# Nanobody substitutions at the surface of dihydroneopterin aldolase

The target is 7,8-dihydroneopterin aldolase from a Gemmatimonadota bacterium.

Target sequence: MQCEGPDVDRIILPEMPLRARVGVSAEERASEQEIFVDVELGLDLRPAGTSDDFGLTVDYEAVCEAVAAVARSRPFALIEAIAEECARVVLTAFAVEEVRVRVRKPGALRSRGVPYAAVEVLRRRG

Starting nanobody, numbered sequentially along the chain: QVQLQESGGGLVQAGGSLRLSCAASEHDDSIVMMGWFRQAPGKEREFVAAILWVVDFTYYADSVKGRFTISRDNAKRTQYLQMSSLKPEDTAVYYCAASEYAGHPRSHRGYEYWGQGTQVTVSS

Co-folded model of the target and the binder:
Amino acid sequence: MQCEGPDVDRIILPEMPLRARVGVSAEERASEQEIFVDVELGLDLRPAGTSDDFGLTVDYEAVCEAVAAVARSRPFALIEAIAEECARVVLTAFAVEEVRVRVRKPGALRSRGVPYAAVEVLRRRG
Amino acid sequence: QVQLQESGGGLVQAGGSLRLSCAASEHDDSIVMMGWFRQAPGKEREFVAAILWVVDFTYYADSVKGRFTISRDNAKRTQYLQMSSLKPEDTAVYYCAASEYAGHPRSHRGYEYWGQGTQVTVSS
Repeated sequence: MQCEGPDVDRIILPEMPLRARVGVSAEERASEQEIFVDVELGLDLRPAGTSDDFGLTVDYEAVCEAVAAVARSRPFALIEAIAEECARVVLTAFAVEEVRVRVRKPGALRSRGVPYAAVEVLRRRG
Repeated sequence: QVQLQESGGGLVQAGGSLRLSCAASEHDDSIVMMGWFRQAPGKEREFVAAILWVVDFTYYADSVKGRFTISRDNAKRTQYLQMSSLKPEDTAVYYCAASEYAGHPRSHRGYEYWGQGTQVTVSS
């Protein structure tokens, strides 16, 4: 059995399709593009899991809504900046120990035969 | 300690408008979510609207979508609830709330700080 996770349990919110104005050129930033965002939240899930109490976990919908709000909040030059801001907002606003954010931009390297570019950040409270 | 002060309640006829305000009396950089709840006589306190401070994202109860707008003024550390197209069913005491976390924006259990409430009465 392969354990892939960190020392804490995780909530996994995969492949959120979002709209963002992103790119190094002003033309790219003038209109929305589709990106995909994965978020994994690190927190101890045993209290919620053993009690079946919604109040002891986080509202997954609220996290998705906050991440979508970041993507729409302003134009970004870099998907690294989107990933960093999502991580900052999640750690600031939600009671989690860590967050992993992956941002994928389809078509960014199409001329090179690469189907997308992606970045992934891991940030911890503390 | 954060103290919340509501204002702007009153009596209004159905179809009318009212604007509620909630001021935080002390600055606390740890607050990330502010919201409004209401309680009618004989009913449980229910969610109305909330705003996630860090990204200006707003949440609304289905019963008020399209009629109410929550907003904030960072310079005054004040949030507002603009209520339009008011109905007798909106009659309640309205409470301002604040939280250090946005984990449960639609539940009163997600908020640590509460105002004293302001009465809104909508006559038919």

Every structure and outcome here is a computed prediction, and none has been checked by experiment.

## CDR2 and CDR3 across the binding face

In CDR2, the binder's F57 lies against E65 and A69 on a target helix. What is the call on F57N: keep, cut or indifferent?

Result: Indifferent. Predicted binding is flat, so the starting design remains the current lead. N57 gives up target E65, still touches A69 and hydrogen-bonds to R72, while binder V55 picks up target V70. The new contacts may offset the loss of the ring.

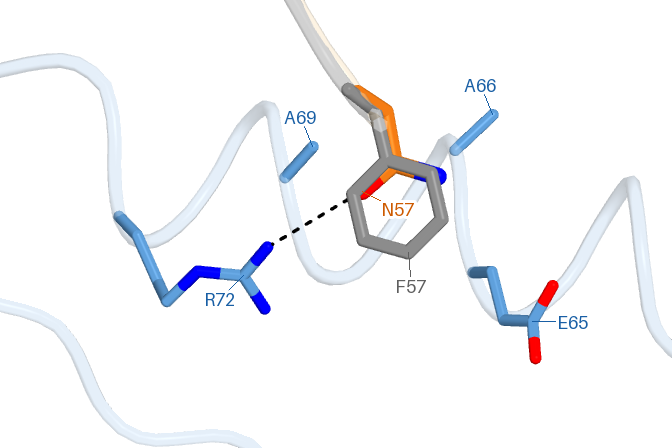
F57N near target E65, A69 and R72, with the old side chain gray, the new one orange and target residues blue. Each close-up shows one of several predicted models, with close polar atoms joined by dashes; the text follows the consensus of the predictions, so the two can differ.

Binder V54 touches target V89, and Y59 touches target E65. In CDR3, A102 sits against target A93 and F94, with a backbone-to-backbone hydrogen bond to A93. Would V54Y, Y59I and A102N together help or hurt?

Result: Hurt, with a large predicted loss. The candidate cannot be placed reliably on the target. Larger side chains at 54 and 102 may crowd the interface, but no single substitution can be blamed.

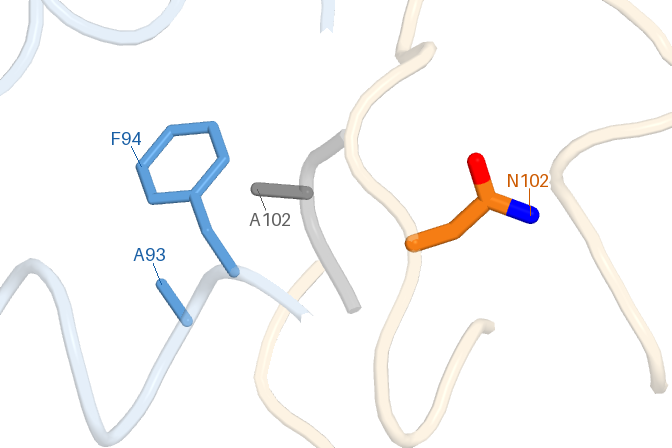
A102N beside target A93 and F94, with the candidate laid onto the earlier design's pose.

Binder H104 in CDR3 nestles among target F54, G55 and V58 and hydrogen-bonds to the backbone of G55 and T57. How does H104V alter the interaction?

Result: The predicted interaction is diminished, and the binding position becomes uncertain. Valine's side chain cannot form hydrogen bonds, so it probably leaves that stretch of target backbone without a partner.

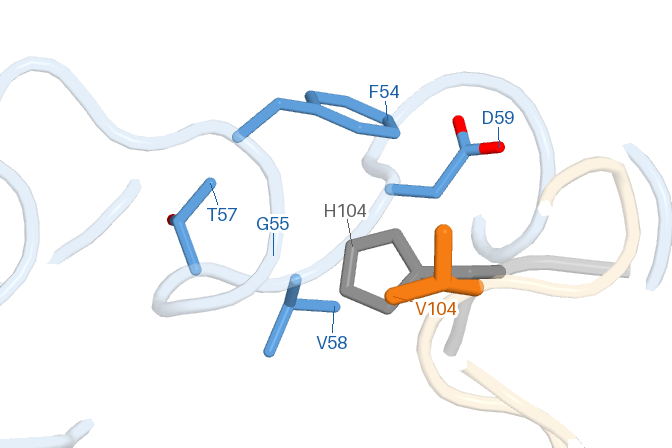
H104V with target F54, G55, T57, V58 and D59.

The binder's L52, in CDR2, only grazes target A66 and A93. Is binding impaired by L52F?

Result: Yes, it is predicted to suffer, and no dependable complex emerges. Such light contacts explain little, though there may be too little room for a rigid ring.

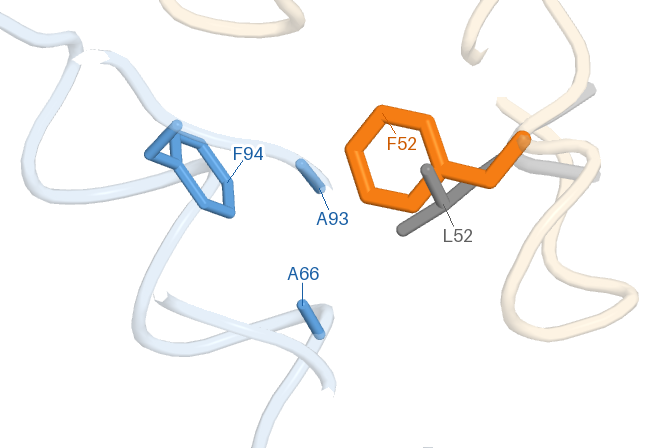
L52F near target A66, A93 and F94.

Binder V55 in CDR2 rests between A69 and V89, which lie on separate target helices. Is V55L one to keep, cut or shrug at?

Result: Cut. Predicted binding worsens and the placement is unclear. Leucine is still hydrophobic, so shape is the likelier problem: it branches farther from the backbone than valine does.

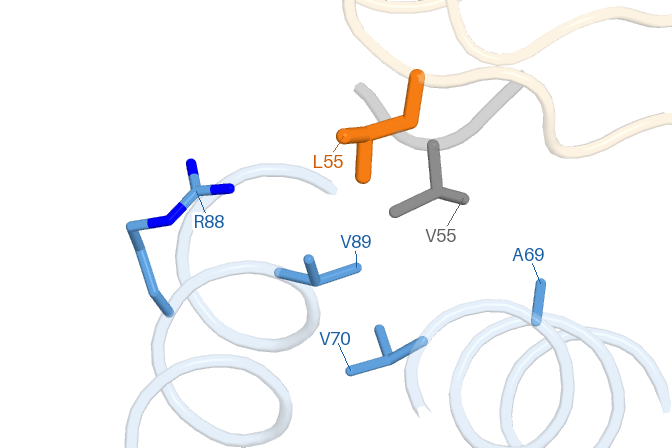
V55L among target A69, V70, R88 and V89.

In CDR3, binder R106 forms salt bridges with target D59 and E65. Would R106N help or hurt?

Result: Hurt. Predicted binding falls steeply, with no trustworthy arrangement of the two proteins. Asparagine is short and neutral, so it probably cannot stand in for arginine at this acidic patch.

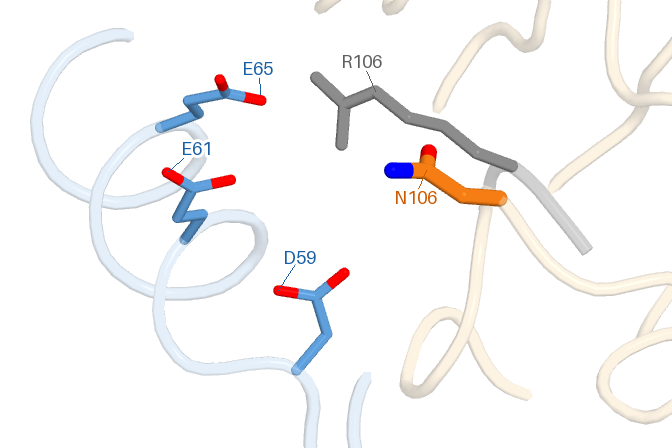
R106N facing target D59, E61 and E65.

The binder's Y59 leans on target E65. How does Y59I, made alone, alter the interaction?

Result: It is diminished in the prediction, though less than when combined with V54Y and A102N. The binding position is again unresolved. Tyrosine's broad ring and polar hydroxyl may suit this charged helix surface better than isoleucine does.

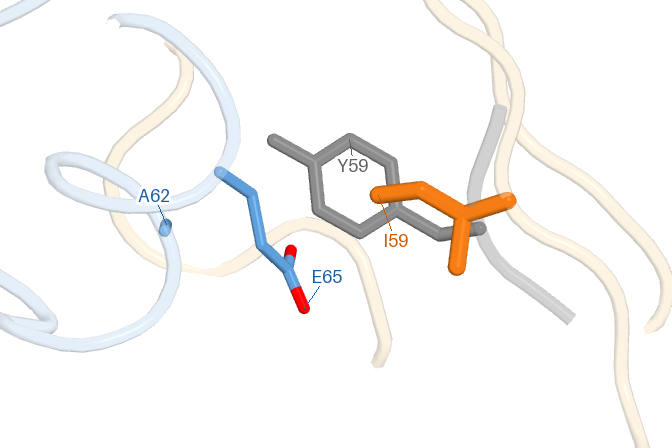
Y59I beside target A62 and E65.

Binder V54 makes a hydrophobic contact with target V89. Is binding impaired by V54A?

Result: Yes, the model has it impaired and cannot settle on a complex. Alanine is probably too short to maintain that contact. The starting design is still the current lead.

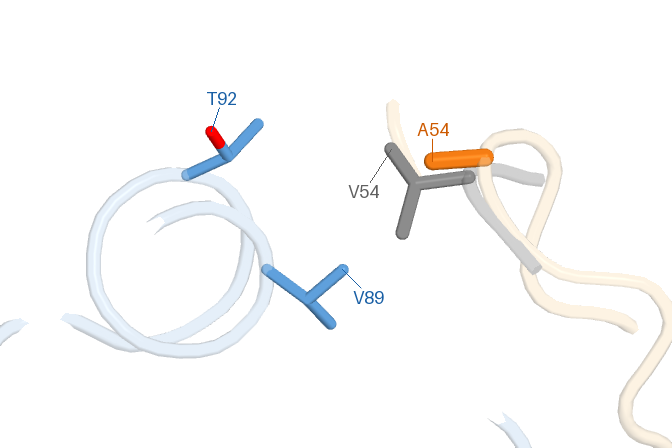
V54A near target V89 and T92, with the candidate laid onto the earlier design's pose.

## CDR3 between the target's loops

Binder Y101 touches A95 in a target loop. What is the verdict on Y101N: keep, cut or indifferent?

Result: Keep. Predicted binding improves, and this candidate becomes the current lead. N101 hydrogen-bonds to the backbone of target A95, and binder H104 gains a hydrogen bond to the backbone of target F54. A small amide may suit the exposed loop backbone, or may let the rest of CDR3 settle better.

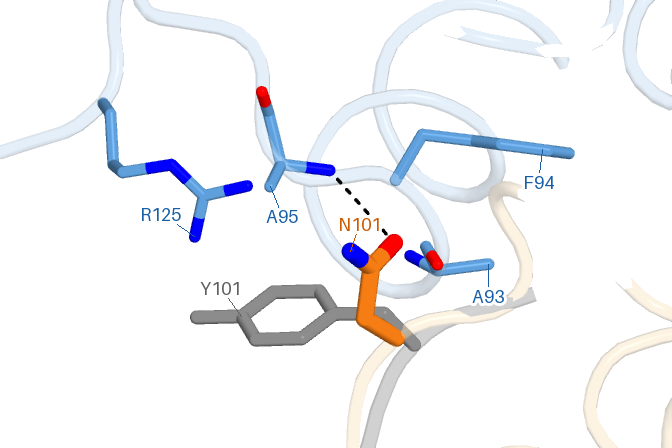
Y101N with target A93, F94, A95 and R125.

Binder G103 has no side chain, but its backbone hydrogen-bonds to that of target D59. Would G103N help or hurt?

Result: Help. Predicted binding improves, so G103N joins Y101N in the current lead. N103 retains the D59 bond, touches target V58 and A95, and hydrogen-bonds to the A95 backbone, while binder N101 loses its own bond there. Asparagine appears to fill space that glycine leaves empty and to link the target's loops.

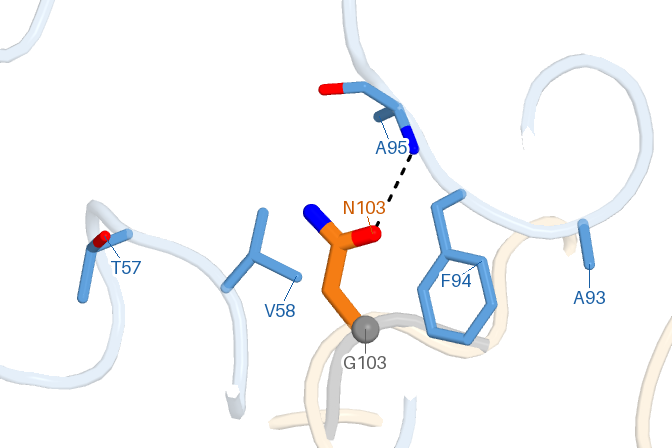
G103N among target T57, V58, A93, F94 and A95.

In the current lead, binder H104 hydrogen-bonds to the backbone of target F54 and T57 and touches F54, G55, V58 and D59. How does H104Y alter the interaction?

Result: The predicted interaction is diminished. Y104 keeps the bond to target F54, but it merely touches T57 and loses G55. Binder V55 gains target V70, which evidently does not compensate. Since valine also fares worse here, the site seems to favor histidine's compact ring and polar nitrogens.

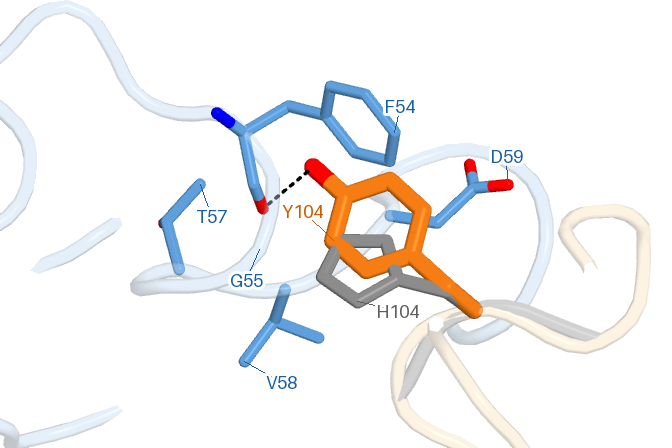
H104Y with target F54, G55, T57, V58 and D59.

## CDR1, off the contact surface

Binder D29 has no consistent contact with the target. Is binding impaired by D29P?

Result: No, predicted binding is preserved, and the current lead stays as it is. P29 makes no lasting contact either, which probably explains the tolerance. A hydrogen bond from binder Y59 to the backbone of target A62 disappears at no evident cost.

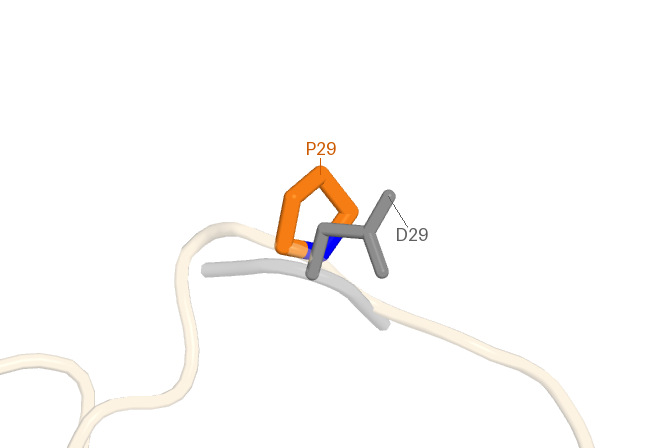
D29P, with no target residue close enough to be drawn.

## CDR3 around the target's A93 to A95

Binder A102 fits against target A93 and F94, and its backbone hydrogen-bonds to that of A93. What is the call on A102V: keep, cut or indifferent?

Result: Cut. Predicted binding worsens sharply. V102 holds the backbone bond but loses the close fit against both target residues. The space seems sized for a methyl group, which is also consistent with the poor showing of the candidate containing A102N.

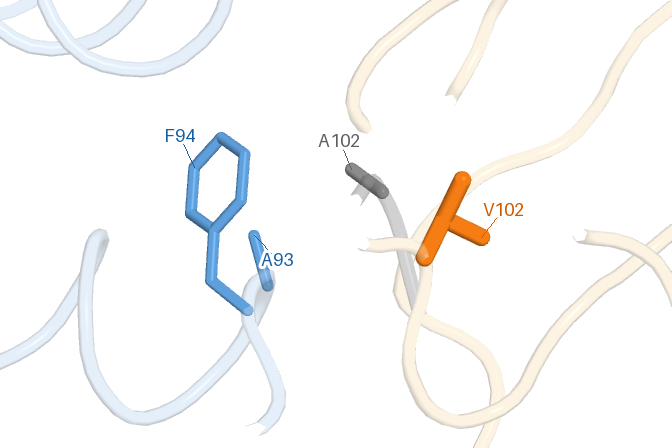
A102V beside target A93 and F94.

Binder N103 touches target V58 and A95 and hydrogen-bonds to the backbone of D59 and A95. Would N103T help or hurt?

Result: Hurt, by a wide predicted margin. T103 keeps the same contacts, so they do not explain the loss. Next door, binder H104 loses its bond to target F54 and its contact with D59, while binder P105 moves against D59. Threonine's branching close to the backbone may distort this part of CDR3.

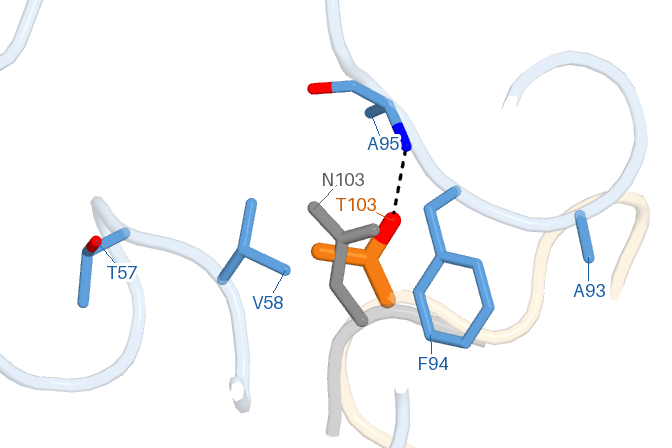
N103T among target T57, V58, A93, F94 and A95.

Binder N101 now simply touches target A95. How does N101F alter the interaction?

Result: The predicted interaction is essentially unaltered, and the current lead keeps N101. F101 contacts target F94 as well as A95. A ring is therefore acceptable in this setting, and the gain from Y101N cannot safely be put down to removing bulk.

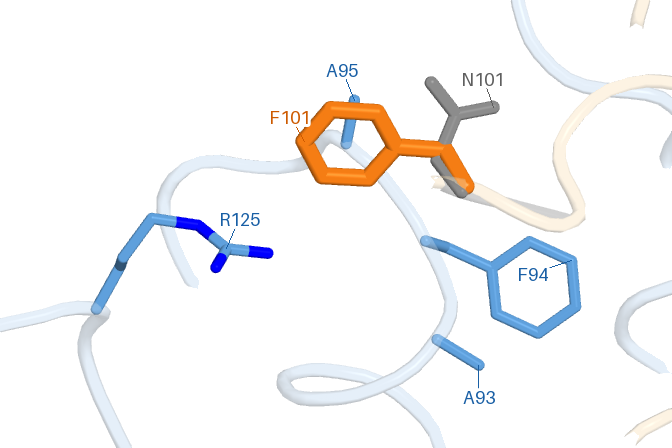
N101F with target A93, F94, A95 and R125.

Binder N103 spans the gap between target V58 and A95. Is binding impaired by N103S?

Result: Yes, it is predicted to weaken, though less than with threonine. S103 keeps the hydrogen bonds and target V58 but no longer lies against A95. Binder H104 loses target D59, and binder V55 gains target V70. Glycine, serine and threonine all trail asparagine, suggesting that its length and shape matter beyond the bonds it forms.

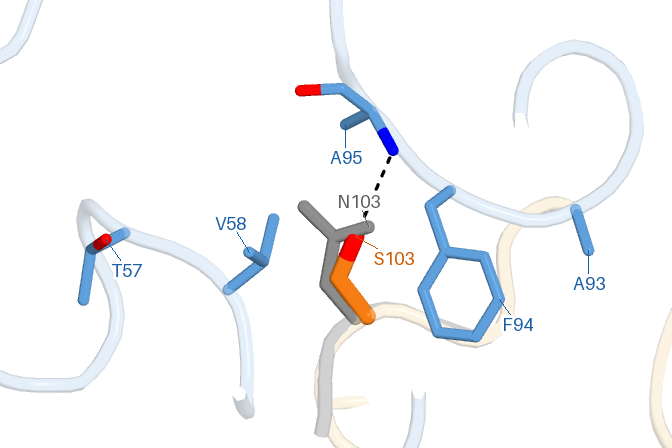
N103S among target T57, V58, A93, F94 and A95.

## CDR2 on the target's helices, and position 112 of CDR3

Binder V55 touches target A69 and V89, F57 touches target E65 and A69, and E112 has no regular target contact. Are V55I, F57A and E112K together a set to keep, cut or shrug at?

Result: Keep. Predicted binding improves greatly, and this candidate becomes the current lead. I55 reaches target V70 as well as A69 and V89, A57 sits against target E65 and A66, and K112 makes no persistent contact. Binder H104 loses target D59, and binder R106 loses its salt bridge to target E65.

Unlike leucine, isoleucine keeps valine's branching while adding reach, and alanine may let CDR2 sit closer to the helix. Lysine could complement the acidic target surface from a distance. None of the three is tested alone, so the credit belongs to the set.

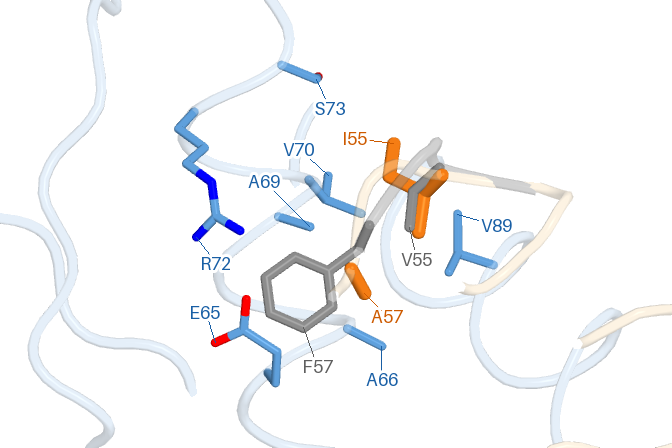
V55I and F57A with target E65, A66, A69, V70 and V89.

## What the target wants from a binder

The best design overall carries V55I, F57A, Y101N, G103N and E112K. It is predicted to bind far better than the starting nanobody, and its interface is modelled with confidence.

Final sequence: QVQLQESGGGLVQAGGSLRLSCAASEHDDSIVMMGWFRQAPGKEREFVAAILWVIDATYYADSVKGRFTISRDNAKRTQYLQMSSLKPEDTAVYYCAASENANHPRSHRGYKYWGQGTQVTVSS

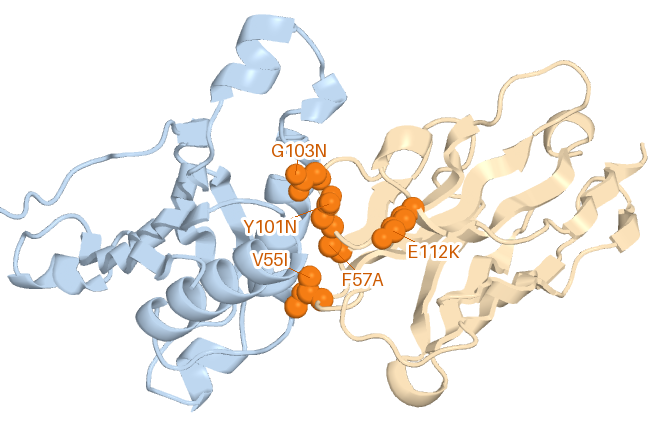
The whole final complex, with the target pale blue, the binder pale orange and the side chains that differ from the start as orange spheres.

The predictions favor a closely fitted CDR3 between the target's loops. Binder position 102 calls for a small alanine against target A93 and F94. Position 103 does best with asparagine linking target V58 and A95, and position 104 with histidine bonding to the target backbone from F54 to T57. Position 101 is more forgiving, accepting asparagine or phenylalanine.

On the target's helices, the predictions favor branched hydrophobic side chains in CDR2: valine at 54 against target V89 and T92, and valine or isoleucine at 55 against target A69 and V89. Leucine at 52 and tyrosine at 59 are best retained, while position 57 does not need its ring.

Near the acidic patch, they favor keeping arginine at binder position 106, although its salt bridges are not a steady feature of the final model. Binder R109 pairs with target D53 in both the starting and final designs, but its contribution is untested.

The predictions argue against extra bulk at binder positions 52 and 102, leucine at 55, alanine at 54, isoleucine at 59, serine or threonine at 103, valine or tyrosine at 104, and asparagine at 106. On this surface, even a chemically similar side chain can lower predicted binding if its shape differs.